Mutating an antibody Fv against a Nocardia DUF5753 protein

The target was a DUF5753 domain-containing protein from Nocardia.

Target sequence (residues unprefixed): MATNAVDVREYPLLGGQTAYAVTRGTHTILVTPPSRISSPTHWEIWRLRSSCTLARARTAAEGIEHAHAILTR

Starting Fv (heavy chain H:, light chain L:, each numbered sequentially): VH: QVQLVESGGGLVKPGGSLRLSCVSSGFNILLSFMSWVRQAPGGGLEWVANIVPRINMKYYVDSVKGRFTSSRDNTKNSLFLQLNSLRAEDTGIYYCTRTYGNEENWGQGTLVTVSS VL: DVVLTQSPLSLPVILGQPASISCRSSQSYLDLDGNDRLNWFQQRPGQSPRRLIYKASNRDSGVPERFSGSGSGTDFTLEISRVEAEDVGIYYCMQDLDTTATFGQGTKVEIK

Predicted starting complex, target first:
Amino acid sequence: MATNAVDVREYPLLGGQTAYAVTRGTHTILVTPPSRISSPTHWEIWRLRSSCTLARARTAAEGIEHAHAILTR
Amino acid sequence: QVQLVESGGGLVKPGGSLRLSCVSSGFNILLSFMSWVRQAPGGGLEWVANIVPRINMKYYVDSVKGRFTSSRDNTKNSLFLQLNSLRAEDTGIYYCTRTYGNEENWGQGTLVTVSS
Amino acid sequence: DVVLTQSPLSLPVILGQPASISCRSSQSYLDLDGNDRLNWFQQRPGQSPRRLIYKASNRDSGVPERFSGSGSGTDFTLEISRVEAEDVGIYYCMQDLDTTATFGQGTKVEIK
Repeated sequence: MATNAVDVREYPLLGGQTAYAVTRGTHTILVTPPSRISSPTHWEIWRLRSSCTLARARTAAEGIEHAHAILTR
Repeated sequence: QVQLVESGGGLVKPGGSLRLSCVSSGFNILLSFMSWVRQAPGGGLEWVANIVPRINMKYYVDSVKGRFTSSRDNTKNSLFLQLNSLRAEDTGIYYCTRTYGNEENWGQGTLVTVSS
Repeated sequence: DVVLTQSPLSLPVILGQPASISCRSSQSYLDLDGNDRLNWFQQRPGQSPRRLIYKASNRDSGVPERFSGSGSGTDFTLEISRVEAEDVGIYYCMQDLDTTATFGQGTKVEIK
């Protein structure tokens, strides 16, 4: 059973962009596209409650890869 | 200075509805983890609902799923909780809470009484 | 489902003496930085809950040094080194996971 697997869920945003929630067990990391209010040039990889940035990425795929690596260490 | 002010509580009959508001200041509500916590008569605390920063991702305690809806209006820096199909066991003080970094903030609460 | 069990549920205390409250979680939970996500709250009569301790042992801003938290895994303790009259109220432990949170039943602290 793949209960320890990393799961990626898409969340559509206004303006046609997509955010991602990357989950393993009880841990969830958000991967959000560039935004003028927080990270205008890069995707952000961050934790739900603290909202602290864990990493930045140039693409969604790179961001999801960062999230996966953090969750599987 | 962070402030959270709840309103919209009141007395309502079982099956009724209420809309709770949490007007906030001193931070951008879009960027914080926002939650509702209620306190039953006699003291017990229960987390009820949240809404995740930046996206429309929400979680609810099982006892309120399908009846309560959390939302926010970023232009008013306000959090809302729509309470539908209210039951006597929903009676309590409802608090708005914020988490950001290691900061945690609570409002003063608004009383919801569900009684015949 | 996480269950937090506090002991005792009623705690009469003597001014100037130490007091201790236990919280046991049915489930160990570490955040991604390796911190136990166990918190302690105080609620004085007629007031909103106020966080005292976060991540098992860190005092929140403005919390007197007489309050301390300890423990790891599933067993946690809140200690008051010298009880003051203003410490009367209900104390709750709480464990916050990424998307949910669970409170203990509460411990009512009152002066003997």

All structures here were predicted, and the binding outcomes came from scoring those models, not from measurement.

The first variant combined L:T100→S and L:A101→N in CDR-L3, and predicted binding was improved. L:S100 kept the threonine's backbone hydrogen bond to R49. L:A101 had only grazed that arginine, whereas the longer, polar asparagine hydrogen-bonded to it. The backbone bond from H:G101 also moved from S50 to R49. Better engagement of R49 plausibly explained the gain, and both mutations entered the baseline.

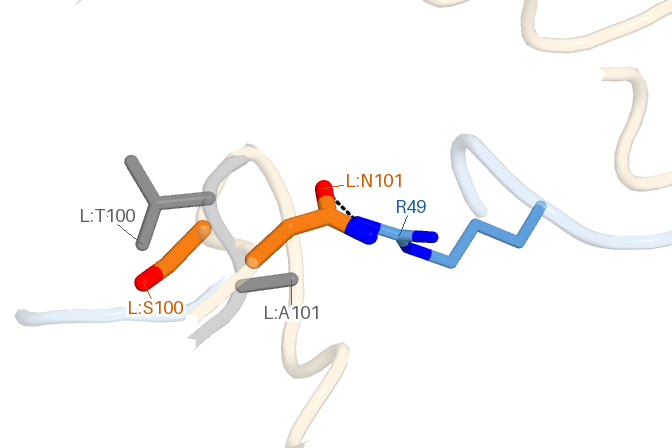
L:T100→S and L:A101→N beside R49, with old side chains in gray, new ones in orange and target residues in blue. These views use one predicted model apiece and draw its polar contacts as dashes; only those that persist from model to model count as bonds in the text.

H:M57→L with L:Y29→R scored far below the new baseline. In CDR-H2, leucine lay against Y11 as methionine had, and neither residue at L:29 held a lasting contact. Nearby, H:P53 lost L48 and H:R54 lost T32, although some packing was gained elsewhere. The branched leucine may have shifted the loop, but the mutated residues' own contacts did not explain the drop.

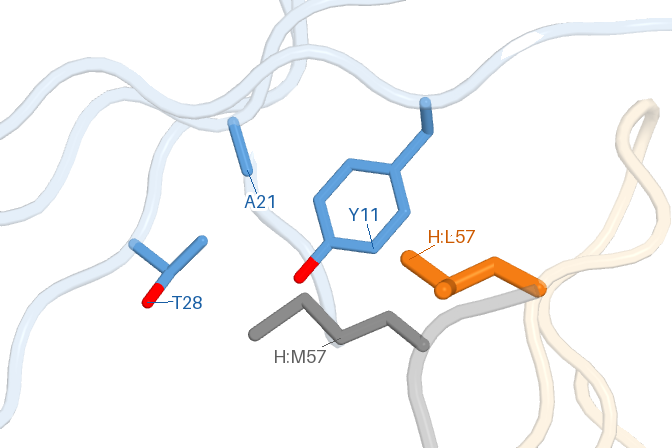
H:M57→L with target residues Y11, A21 and T28.

Pairing H:F33→D with H:N56→I gave a large predicted loss, and the complex could not be modelled reliably. The H:F33 ring in CDR-H1 had rested on L48 and R49, while H:N56 only brushed Y11. Aspartate might seem a good partner for an arginine, but it probably could not replace a broad nonpolar face against leucine.

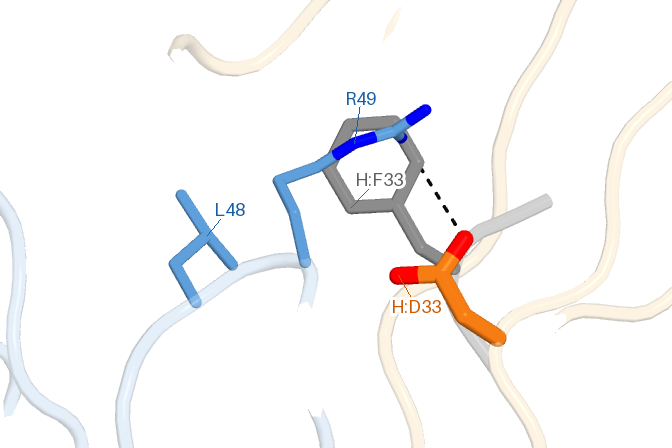
H:F33→D with target residues L48 and R49.

With H:L31→Y and L:L97→F, predicted binding was reduced. The tyrosine still sat against I37, and L:F97 made a backbone hydrogen bond to R49, which the leucine had scarcely reached. However, L:D96 lost its salt bridge to R49, and L:D98 lost its contacts with T26 and T28. Disturbance of these CDR-L3 neighbors may have outweighed the new bond.

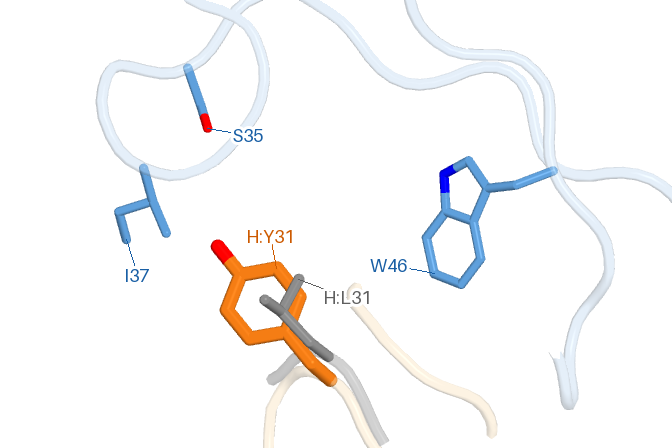
H:L31→Y with S35, I37 and W46 of the target.

H:P53→K together with H:N102→D was predicted to improve binding. In CDR-H2, lysine kept the proline's packing against W46 and L48, reached target L30 and hydrogen-bonded to the S50 backbone. Its chemistry seemed to suit the site, since a long hydrocarbon stem can cross nonpolar residues and deliver an amine to a carbonyl. H:R54 traded T32 and S38 for P33, and H:I55 picked up A19. Position H:102 had no stable contact before or after. Both mutations were carried forward.

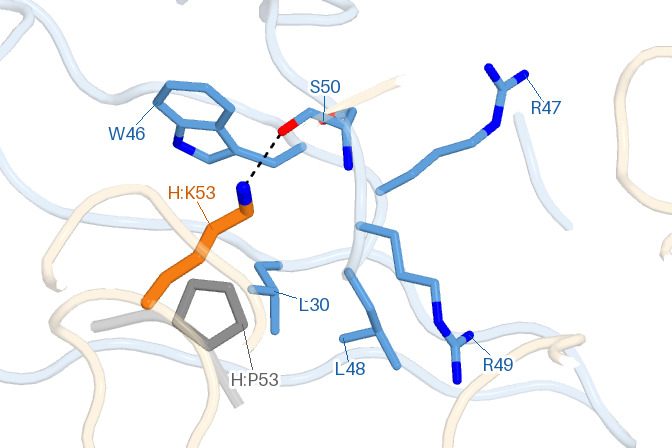
H:P53→K with target L30 and the stretch from W46 to S50.

Next came H:L30→I and H:T99→E, which sharply reduced predicted binding. Isoleucine kept the I37 contact, and in CDR-H3 glutamate turned the threonine's packing against R49 into a salt bridge. Meanwhile, CDR-H2 lost packing on target L30, P33 and Y11. A salt bridge has to repay the cost of stripping water from its charges, and this one may have had little left to offset those losses.

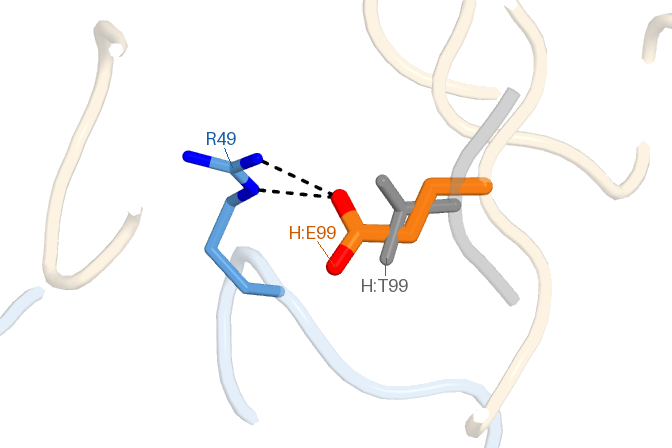
H:T99→E beside target R49.

The CDR-L1 pair L:L32→D and L:D33→K scored far below the baseline, with no dependable placement of the Fv. L:L32 had leaned on H27, and L:D33 had formed a salt bridge with R47. The variant removed a nonpolar contact and put a positive charge where it would face an arginine, either of which could have been damaging.

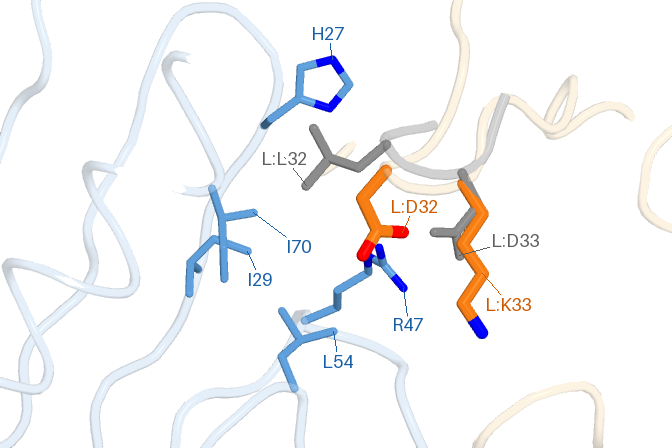
L:L32→D and L:D33→K laid onto the baseline pose, with H27, I29 and R47.

A large predicted loss followed H:N28→A with H:Y100→R. Alanine gave up only a glancing contact with I37. Arginine kept the tyrosine's packing on S51 and added a hydrogen bond to its backbone, so the contacts did not account for the result. One possibility was that extra positive charge was unwelcome near R49.

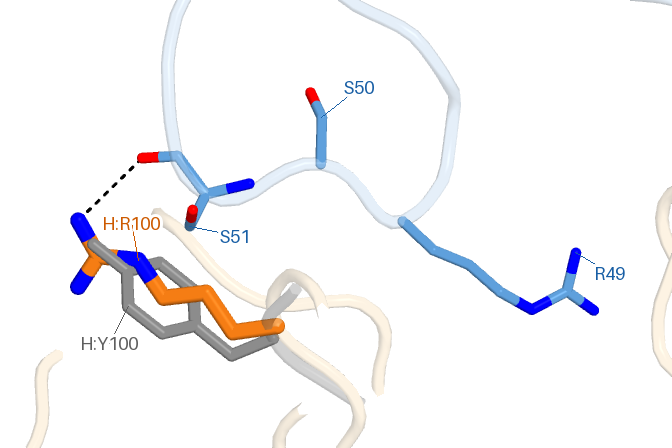
H:Y100→R with target R49, S50 and S51.

H:R54→Y plus L:S100→A was predicted to impair binding severely. H:R54 had bonded to the P33 backbone and lain against P33 and S35. Tyrosine instead packed against T32 and I37 and bonded to S35, while H:K53 lost target L30 and H:I55 lost A19. Position L:100 stayed at the fringe of R49. The ring may have found its contacts at the expense of the rest of CDR-H2.

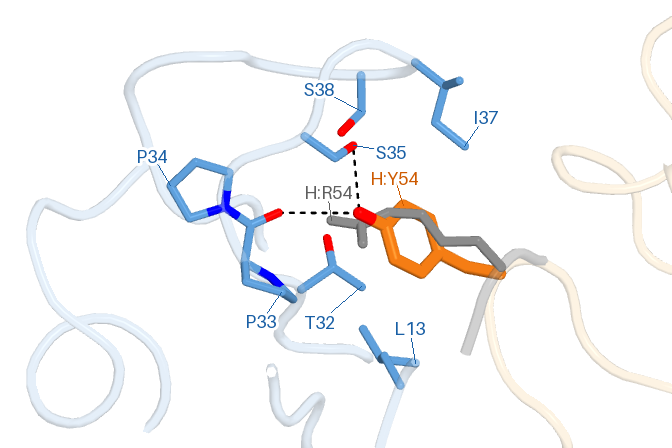
H:R54→Y with target T32, P33, S35 and I37.

Two tyrosine mutations, H:L30→Y and L:L32→Y, left predicted binding much reduced. H:Y30 stayed on I37, but L:Y32 lay against R47 and I70 instead of H27. CDR-H2 also lost packing on target L30, P33 and A19, suggesting that bulkier residues in the first CDR of each chain had altered how the Fv sat.

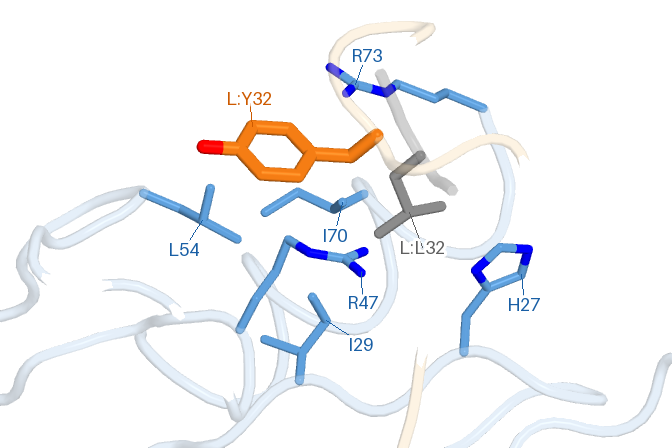
L:L32→Y with target H27, I29, R47 and I70.

The variant carrying H:Y100→K and L:D31→I scored far below the baseline and yielded no trustworthy complex. H:Y100 had rested on S51, and L:D31 had only skimmed H27. This was the second losing variant with a positive residue at H:100, and it removed an acid as well. Both changes plausibly suited a surface bearing R47 and R49 poorly.

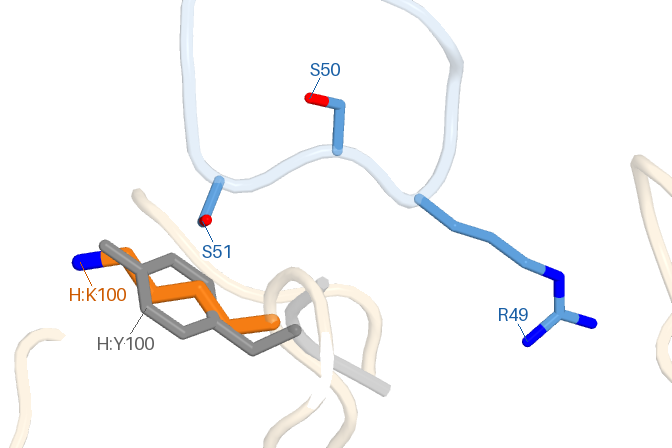
H:Y100→K with target R49, S50 and S51.

Combining H:F33→L with H:G101→V brought a large predicted loss, again without a reliable binding mode. H:G101 had made a backbone-to-backbone hydrogen bond with R49, a close approach that a branched valine could obstruct. Leucine kept H:33 nonpolar but removed the flat ring that had covered L48 and R49. The two effects could not be separated.

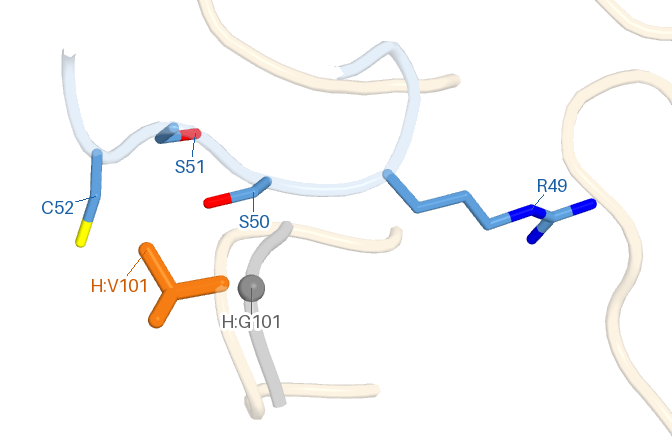
H:G101→V with the target stretch from R49 to C52.

Restoring two starting residues, through H:K53→P and L:S100→T, greatly reduced predicted binding. Proline held on to W46 but lost target L30, L48 and the S50 backbone bond, and H:R54 let go of P33. L:T100 made a backbone bond to R49, and salt bridges appeared from H:R54 to E44 and from L:D31 to R47, apparently without making up the difference.

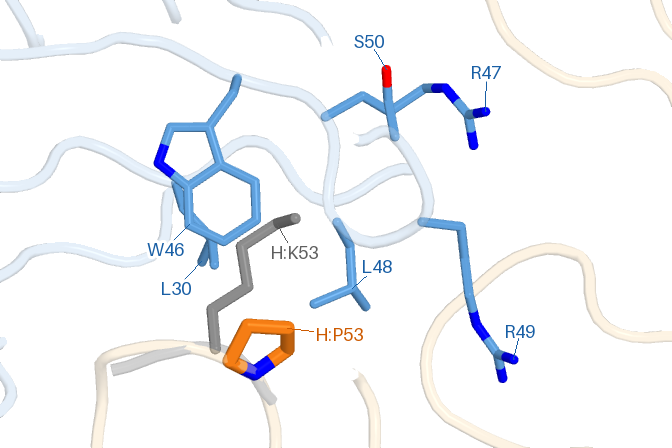
H:K53→P with target L30, W46, L48 and S50.

When H:K53→P was paired with L:T99→S, the variant also scored far below the baseline. Proline again contacted only W46, and the serine, lacking threonine's methyl group, nearly lost touch with L48. The shared reversion pointed toward the lysine as important, though it was not tested alone.

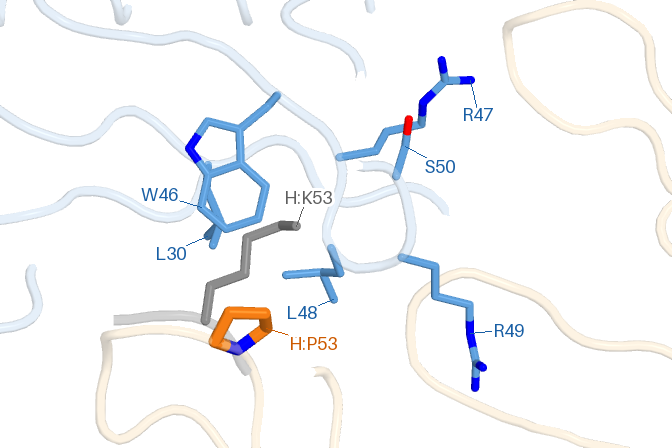
H:K53→P beside target L30 and residues W46 to S50.

H:N28→S with H:R54→S was predicted to impair binding, though less drastically. Position H:28 remained marginal to I37. The short H:S54 lost the arginine's hold on P33 and S35 and only grazed L13 and T32, so lost reach was a likely cause. In the light chain, L:D96 swapped a backbone bond to R49 for a salt bridge, and L:D98 left T26.

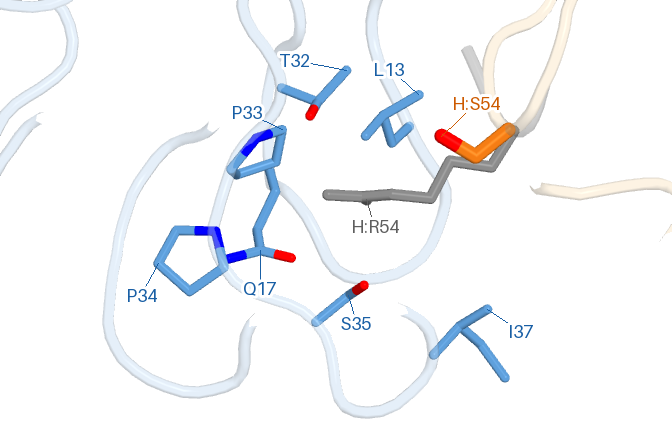
H:R54→S with target L13, T32, P33 and S35.

For H:K53→P with H:Y100→D, the predicted loss was large. Aspartate hydrogen-bonded to both the backbone and the side chain of S51. Proline kept W46 and L48 this time, but target L30 and the S50 bond were missing, as in the other proline reversions, and H:R54 again stopped packing on P33.

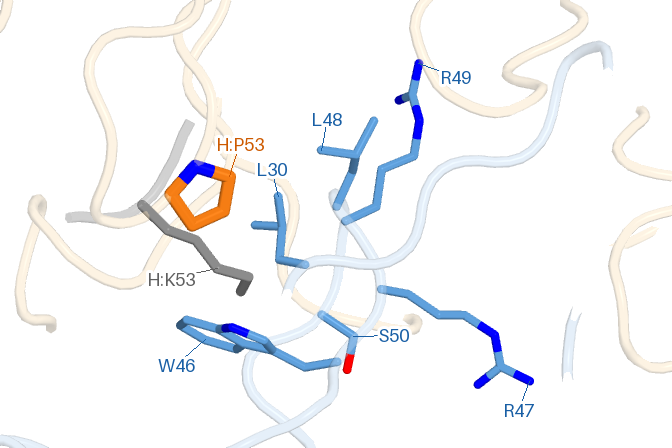
H:K53→P shown with W46, L48, S50 and L30 of the target.

H:Y100→D with L:L97→W produced a predicted gain. H:D100 made both hydrogen bonds to S51 and packed against it, and its charge probably suited the nearby R49. Where L:L97 had lain on H27, the larger tryptophan rested on T26 and bonded to R49 through its backbone. H:K53 added bonds to the R47 and L48 backbones and H:L31 reached W46, although packing on P33 and A19 was lost. Aspartate had also appeared in a losing variant, as had an aromatic at L:97, so neither mutation could take sole credit. Both were kept.

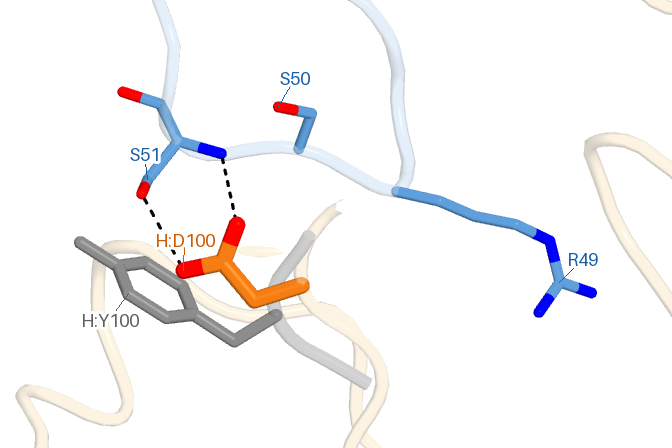
H:Y100→D with target R49, S50 and S51.

That variant was the best overall and scored far above the starting Fv, with a confidently predicted interface. It carried H:P53→K, H:Y100→D, H:N102→D, L:L97→W, L:T100→S and L:A101→N.

Final Fv: VH: QVQLVESGGGLVKPGGSLRLSCVSSGFNILLSFMSWVRQAPGGGLEWVANIVKRINMKYYVDSVKGRFTSSRDNTKNSLFLQLNSLRAEDTGIYYCTRTDGDEENWGQGTLVTVSS VL: DVVLTQSPLSLPVILGQPASISCRSSQSYLDLDGNDRLNWFQQRPGQSPRRLIYKASNRDSGVPERFSGSGSGTDFTLEISRVEAEDVGIYYCMQDWDTSNTFGQGTKVEIK

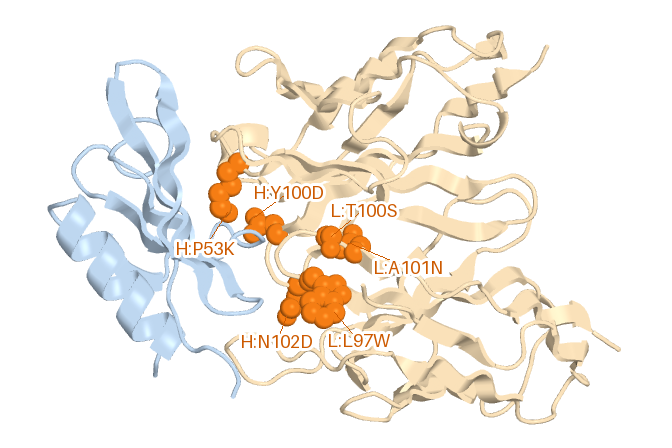
The final complex, with the target in pale blue, the Fv in pale orange and side chains that differ from the start as orange spheres.

Taken together, the predictions favored a binder that surrounded the target's W46 to S51 stretch with hydrogen bonds and nonpolar packing. That meant a lysine at H:53, lying across target L30 and W46 to reach the backbone, and a small acid at H:100 beside S51. R49 was held by the polar L:N101 and the backbones of H:G101 and CDR-L3, with the H:F33 ring covering it and L48. Around this center, the favored design had a long arginine at H:54 reaching P33, a flexible methionine at H:57, leucines against I37 and H27, tryptophan at L:97 on T26 and an acid at L:33 facing R47.

The predictions disfavored variants with proline restored at H:53, positive charge at H:100 or L:33, valine at H:101, replacements for H:F33 or H:R54, or tyrosines in place of the contacting CDR-H1 and CDR-L1 leucines. Because mutations came in pairs, each of these preferences remained an inference. A new salt bridge or hydrogen bond was often not enough for a predicted gain when established contacts loosened elsewhere.